Client: My target is an H-type lectin domain-containing protein from an unclassified Moorena, possibly a single domain of it: MVTSHDEHDTHIFGVVGANGSIVSGKGFKVDKKRNGIYIITFDQPFAEYPGVTCTIYGHSWLSFQMSISVVDIKPNYFVCQTSTPDRPEDSGFSFIAVGEV

The starting binder is this nanobody: EVQLVESGGGVVQPGRSLRLSCAASGFIFELNEMHWVRQAPGKGLEWIGYILTERLMDYNPSLKSLVTISRDDSTNTLYLQMNSLRAEDTAIYYCAKVPDGKESNDDPEGLDYWGKGTLVTVSS

Modelled complex:
Amino acid sequence: MVTSHDEHDTHIFGVVGANGSIVSGKGFKVDKKRNGIYIITFDQPFAEYPGVTCTIYGHSWLSFQMSISVVDIKPNYFVCQTSTPDRPEDSGFSFIAVGEV
Amino acid sequence: EVQLVESGGGVVQPGRSLRLSCAASGFIFELNEMHWVRQAPGKGLEWIGYILTERLMDYNPSLKSLVTISRDDSTNTLYLQMNSLRAEDTAIYYCAKVPDGKESNDDPEGLDYWGKGTLVTVSS
Repeated sequence: MVTSHDEHDTHIFGVVGANGSIVSGKGFKVDKKRNGIYIITFDQPFAEYPGVTCTIYGHSWLSFQMSISVVDIKPNYFVCQTSTPDRPEDSGFSFIAVGEV
Repeated sequence: EVQLVESGGGVVQPGRSLRLSCAASGFIFELNEMHWVRQAPGKGLEWIGYILTERLMDYNPSLKSLVTISRDDSTNTLYLQMNSLRAEDTAIYYCAKVPDGKESNDDPEGLDYWGKGTLVTVSS
């Protein structure tokens, strides 16, 4: 159920480097599991599944060929995959997660 | 302590299906990548596949059409579904875990926590 405009959403956002480092942002941890696969865990879980959006970030010569997908979302984490058309591949990315807590 | 206990092995006829289970304890199962590996008599270890989440898994290309890996995070249980079993699928089947903080790959020698295995014998 969508709540009224009087509800307050929490925004968790950041920039993650290709190696899984936190370039910018607070309220989350990064765990790089495999080439191109990252788990973002929220310090405070959302009440329900948050909305999550991601985009490739970096100055790599591969950036224009890279994509990012959100593979799984839970109240306490999401999983994303960065890839070339052929395979998972490391890349920096930015993200925004929004929801109630 | 980490414990992995495989079950569901036994003697089955060729062409039949079998589902193996791996009960996990001693760690946070949901955030851990899990693997299946098998060892046929007189052979080395053969990696079967991994699963990271219920939606993210991959397989040894030579076995991809024969197996499905799944997990139930509410019961801390890993599964291996095997179909159209053949005599060459006779093996001890192990579940295994990547050490915390280590990036994983498809090499069985990089897995540090193993169950005792469950024997599957495919025989007429």

How does it sit?

Consultant: All structures and binding effects here are computed, not measured. Numbering runs sequentially along each chain, without an antibody scheme. The nanobody lies against the target's strands. Its Glu33, Tyr50, Ser104 and Asp106 surround target Arg34, while its Leu31, Leu52 and Leu56 cover a largely hydrophobic patch of target Ile37, Ile39, Val71 and Tyr77. This design is our initial parent sequence.

Client: Binder Asp106, in CDR3, forms a salt bridge with target Arg34. Give a verdict on D106N: tighter, looser, or same binding?

Consultant: About the same, as predicted, so the parent sequence stays. Asn106 hydrogen-bonds to Arg34, suggesting that a neutral polar partner suffices here.

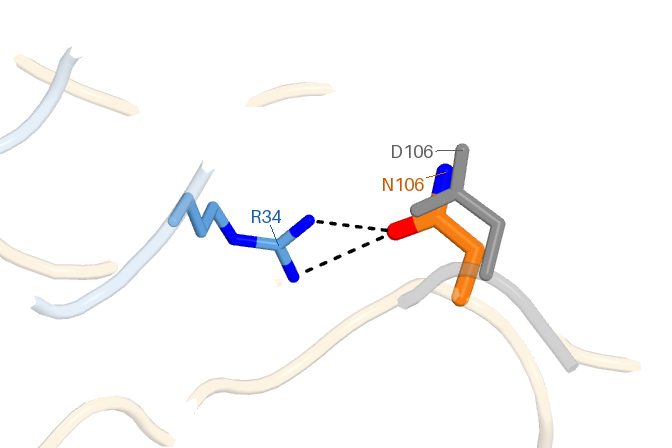
D106N beside target Arg34, with the old side chain gray, the new one orange and target residues blue. Here and below, any dashes link polar atoms that lie close in one sampled model; a bond that most other predictions lack is treated as absent in the text.

Client: In CDR2, Thr53 grazes target Asp72 and Val79, and Arg55 grazes target Val71 and Asp72. Predict the consequence of T53S+R55A for engagement.

Consultant: Probably weaker engagement, with no reliable pose. Losing a positive charge near Asp72 may matter, but the two mutations cannot be separated.

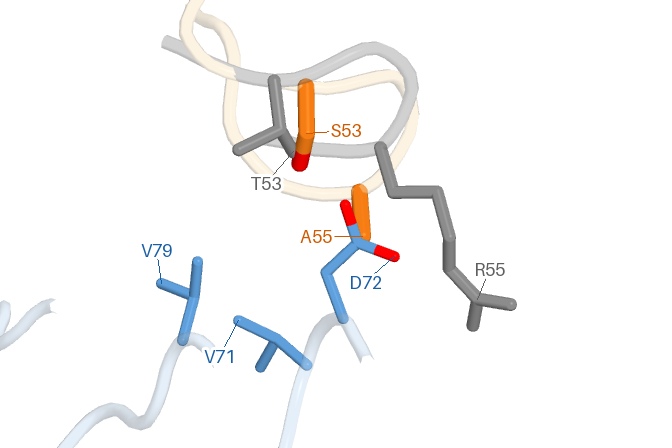
T53S+R55A with target Val71, Asp72 and Val79.

Client: T53H+D106N changes that lightly touching threonine and the aspartate paired with target Arg34. Does it tighten or loosen the modelled complex?

Consultant: Neither; it is essentially unchanged. His53 rests against target Val71 and Asp72, hydrogen-bonding to the latter, and Asn106 bonds to Arg34. Elsewhere, binder Glu54 loses its salt bridge to target Lys74, so gains and losses may cancel.

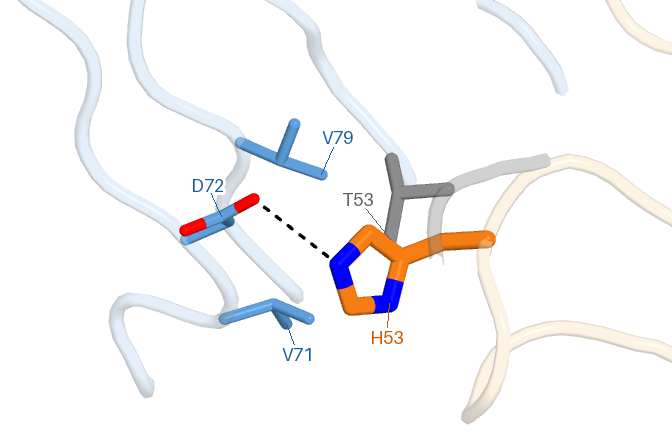
T53H with target Val71, Asp72 and Val79.

Client: Asn105 in CDR3 only brushes target Arg34. What is the verdict on N105D?

Consultant: Much the same predicted binding. Asp105 also just brushes the arginine, so its charge probably sits too peripherally to help.

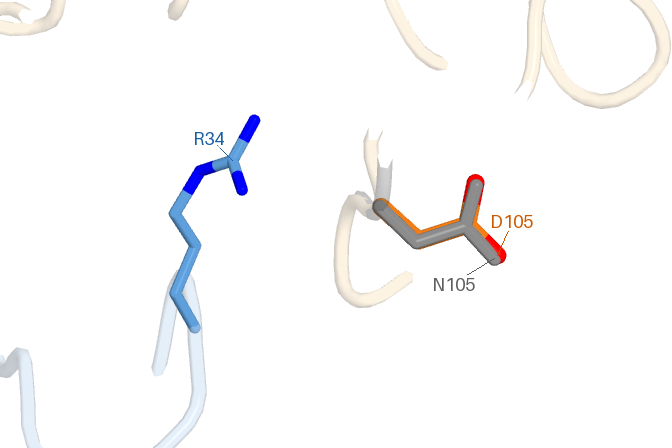
N105D with target Arg34.

Client: Leu56 in CDR2 nestles against target Ile37 and Val71. What do you predict for L56W?

Consultant: Probably far weaker engagement. No dependable pose emerges. Tryptophan is hydrophobic too, but its broad, rigid rings may not fit where leucine does.

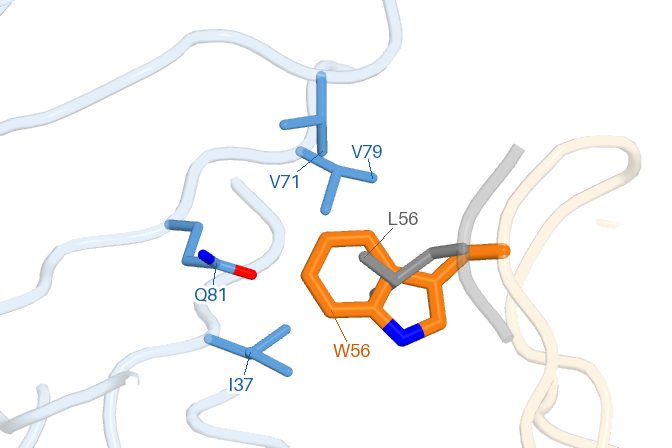
L56W with target Ile37, Val71, Val79 and Gln81.

Client: Glu33 in CDR1 lies against target Arg34 in a salt bridge, and binder Leu56 covers target Ile37 and Val71. Does E33D+L56R tighten or loosen the complex?

Consultant: It loosens the modelled complex greatly, leaving the placement uncertain. Arginine would put charge on a hydrophobic patch, and aspartate has less reach than glutamate; either could contribute.

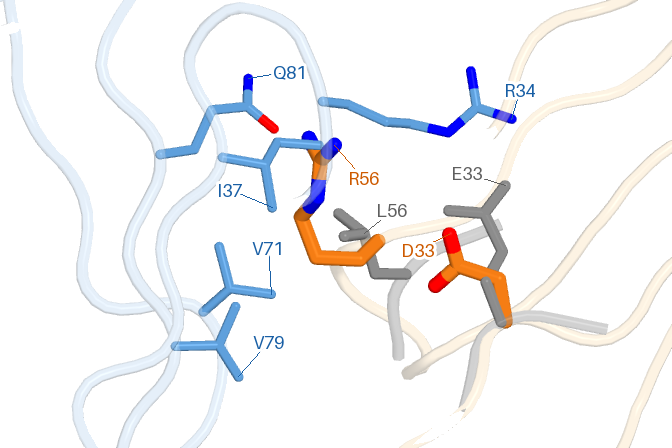
E33D+L56R laid onto the earlier pose, with target Arg34, Ile37, Val71, Val79 and Gln81.

Client: His35 in CDR1 hardly reaches target Arg34. Is H35Q tighter, looser, or the same?

Consultant: About the same, by prediction. Gln35 is just as marginal a contact, which may explain the tolerance, although a few polar contacts shift elsewhere.

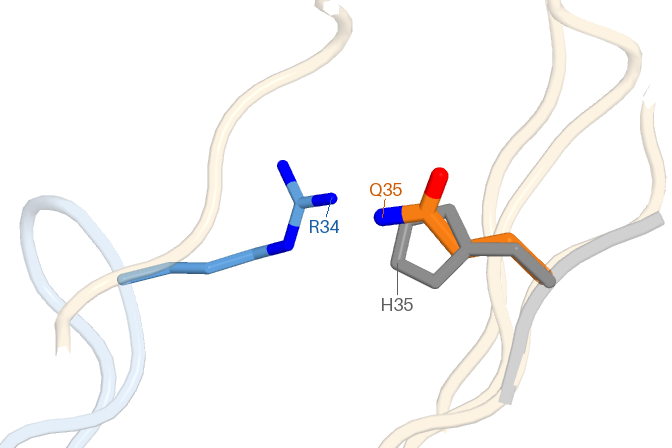
H35Q with target Arg34.

Client: In CDR2, Glu54 pairs with target Lys74, and Leu56 sits on target Ile37 and Val71. Predict the consequence of E54R+L56S.

Consultant: Probably much weaker engagement, without a trustworthy pose. Arginine could repel Lys74, and serine gives up hydrophobic surface. Other variants lose that salt bridge harmlessly, which casts suspicion on L56S without isolating it.

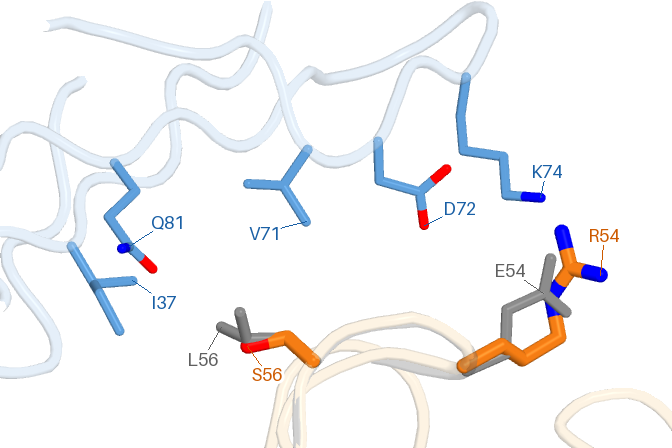
E54R+L56S laid onto the earlier pose, with target Ile37, Val71, Asp72, Lys74 and Gln81.

Client: Tyr50 in CDR2 leans on target Arg34. Ser104 in CDR3 hydrogen-bonds to that arginine and, backbone to backbone, to target Lys33. Does Y50M+S104D tighten or loosen things?

Consultant: Neither; computed binding hardly moves. Met50 and Asp104 both lie against Arg34, and the backbone bond survives. Methionine plausibly replaces the ring's packing, while a main-chain bond needs no particular side chain.

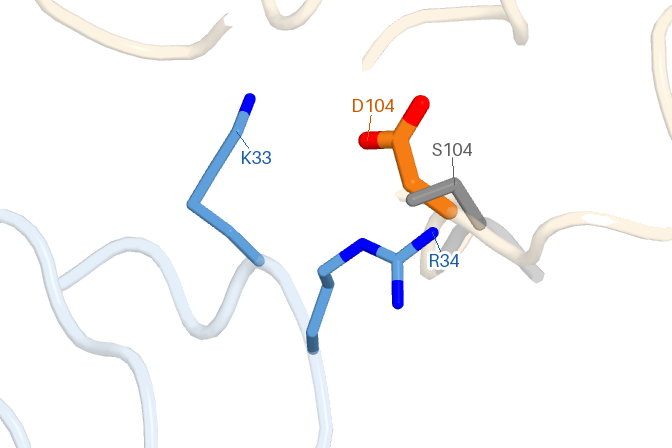
S104D with target Lys33 and Arg34.

Client: Asp107 in CDR3 has no lasting contact with the target. Your verdict on D107N?

Consultant: Roughly the same expected binding. Asn107 stays clear too, so this charge seems dispensable.

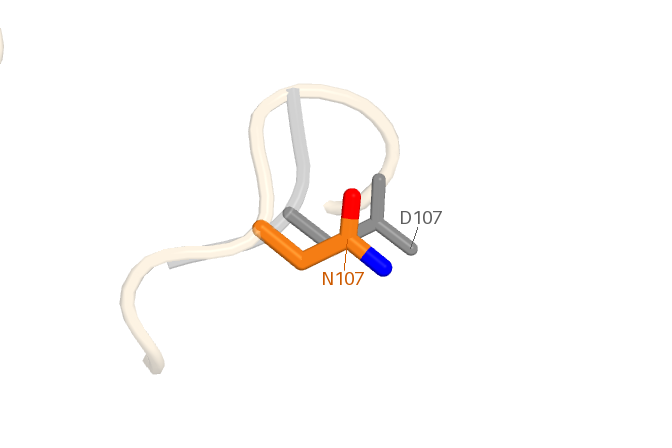
D107N, with no target residue close enough to draw.

Client: Back to binder Asp106 and its salt bridge with target Arg34. What would D106Y do to engagement?

Consultant: Probably weaken it, and the pose becomes uncertain. Since neutral asparagine is tolerated, tyrosine's bulk is a likelier cause than the missing charge.

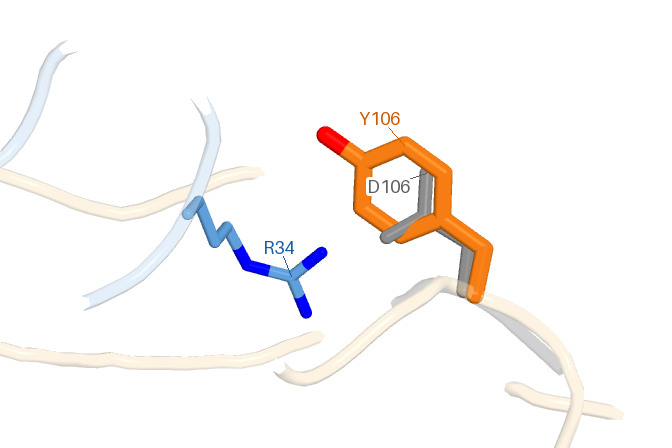
D106Y with target Arg34.

Client: Binder Asn105 skims target Arg34. In the model, does N105S tighten or loosen the complex?

Consultant: Neither, to any real degree. Ser105 remains at the fringe, while binder Ser104 trades its hydrogen bond to Arg34 for one to the backbone of target Lys33. Position 105 seems to accept various small polar residues.

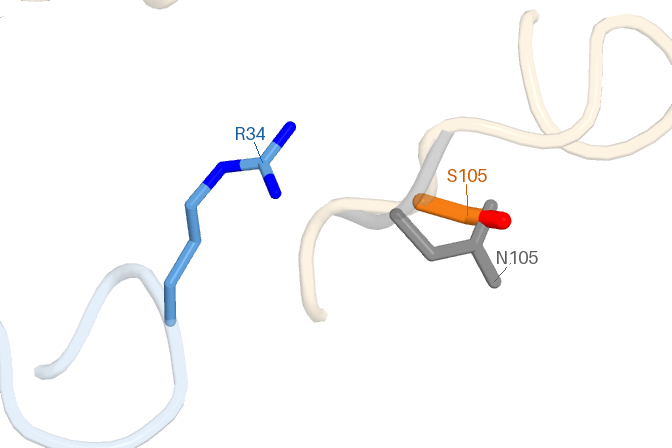
N105S with target Arg34.

Client: The parent sequence is still the starting design, with Glu33 packed against target Arg34 and salt-bridged to it. Give a verdict on E33V.

Consultant: Tighter, in the prediction, and E33V enters the parent sequence. Val33 contacts both target Lys33 and Arg34. Lysine and arginine have long hydrocarbon stems, and covering them may be worth more than an exposed salt bridge competing with water. The gain comes despite other losses, including binder Glu54's bridge to target Lys74.

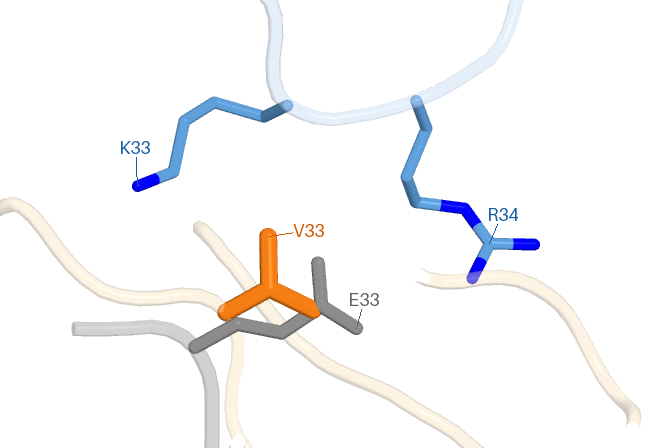
E33V with target Lys33 and Arg34.

Client: Leu31 in CDR1 now touches target Ile39 and Tyr77, and its backbone bonds to target Lys33. Glu103 in CDR3 lies along target Lys32 and Lys33, salt-bridging the former. Predict the consequence of L31W+E103Y.

Consultant: Probably far weaker engagement, with no settled pose. Tryptophan may crowd the patch, and tyrosine cannot keep the salt bridge, but their shares are unknown.

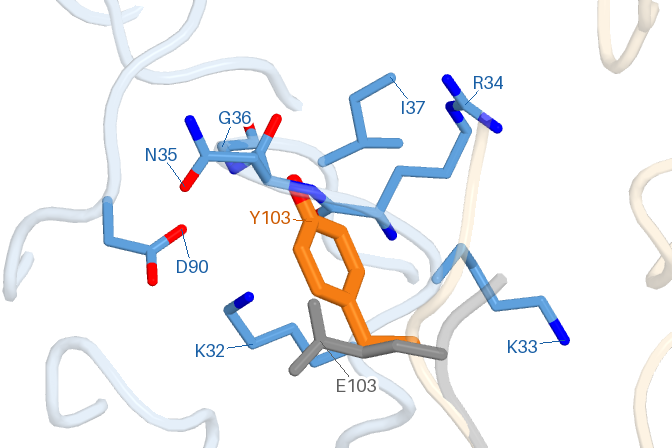
E103Y laid onto the earlier pose, with target residues including Lys32, Lys33, Arg34 and Asn35.

Client: Ile28 in CDR1 makes no consistent contact, and binder Thr53 now just grazes target Val71. Does I28T+T53H tighten or loosen the complex?

Consultant: It tightens the modelled complex, and both mutations join the parent sequence. His53 presses against target Val71 and Asp72, while Thr28 stays off the target. Binder Glu103 also gains a hydrogen bond to the backbone of target Asn35. The histidine ring may fill spare room, but neither mutation is isolated, and T53H+D106N brings no gain in the starting design.

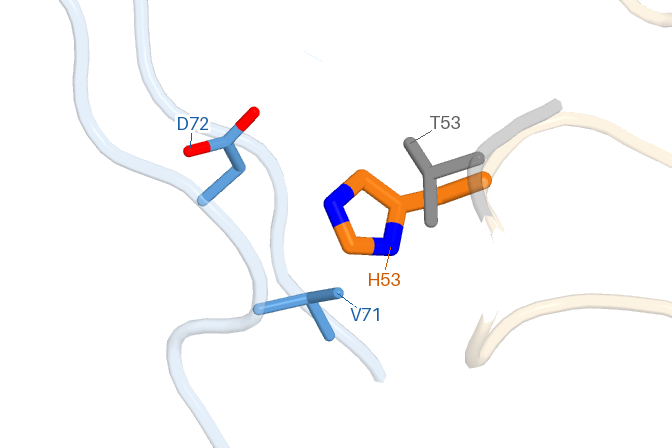
T53H with target Val71 and Asp72.

Client: Binder Leu31 covers target Ile39 and Tyr77, and binder His53 meets target Val71 and Asp72. Is L31D+H53Q tighter, looser, or the same?

Consultant: Far looser, as predicted, with no reliable contacts to read. Aspartate probably suits that hydrophobic surface poorly, and glutamine lacks histidine's flat ring.

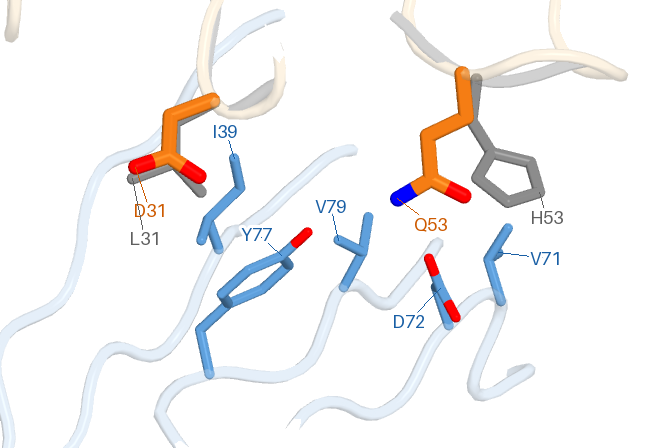
L31D+H53Q laid onto the earlier pose, with target Ile39, Val71, Asp72, Tyr77 and Val79.

Client: In CDR2, Leu52 rests on target Ile39, and His53 on target Val71 and Asp72. What do you expect from L52Y+H53N?

Consultant: Probably much weaker engagement, again without a convincing pose. Tyrosine may be too large against Ile39, asparagine may provide too little packing, or both.

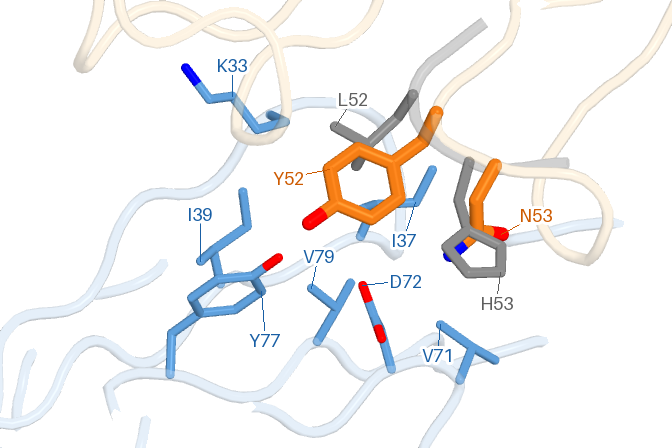
L52Y+H53N with target residues including Ile37, Ile39, Val71 and Asp72.

Client: Which design comes out best overall?

Consultant: The one carrying I28T+E33V+T53H. Its predicted binding is far better than the starting design's, with moderate confidence in the interface. Its sequence is: EVQLVESGGGVVQPGRSLRLSCAASGFTFELNVMHWVRQAPGKGLEWIGYILHERLMDYNPSLKSLVTISRDDSTNTLYLQMNSLRAEDTAIYYCAKVPDGKESNDDPEGLDYWGKGTLVTVSS

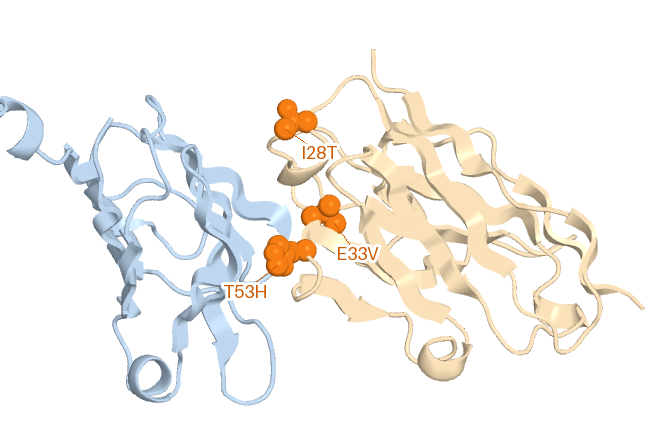
The whole final complex, with the target pale blue, the binder pale orange and the side chains changed by I28T+E33V+T53H as orange spheres.

Client: So what does this target want from a binder?

Consultant: The predictions favor medium-sized aliphatic side chains over its hydrophobic strands: binder Leu31 on target Ile39 and Tyr77, Leu52 on target Ile39, and Leu56 on target Ile37, Val71 and Gln81. Beside them, binder His53 fits against target Val71 and Asp72, though its benefit appears only together with Thr28 in a parent sequence containing Val33.

Along the target's basic stretch of Lys32, Lys33 and Arg34, they favor a mix of packing and polar contacts. The binder supplies a small hydrophobic Val33, tyrosine or methionine at 50, a backbone hydrogen bond at 104, and aspartate or asparagine at 106. Its Glu103 pairs with target Lys32, although that contribution is never isolated. Binder positions 35, 105 and 107 tolerate the polar replacements tried.

The predictions argue against tryptophan at binder position 56 and tyrosine at 106. Less directly, since the evidence comes from paired mutations, they discourage replacing the three leucines with aromatic, charged or small polar residues. Nor do they reward simply adding acids near target Arg34: at binder position 33, they prefer valine to a salt-bridging glutamate.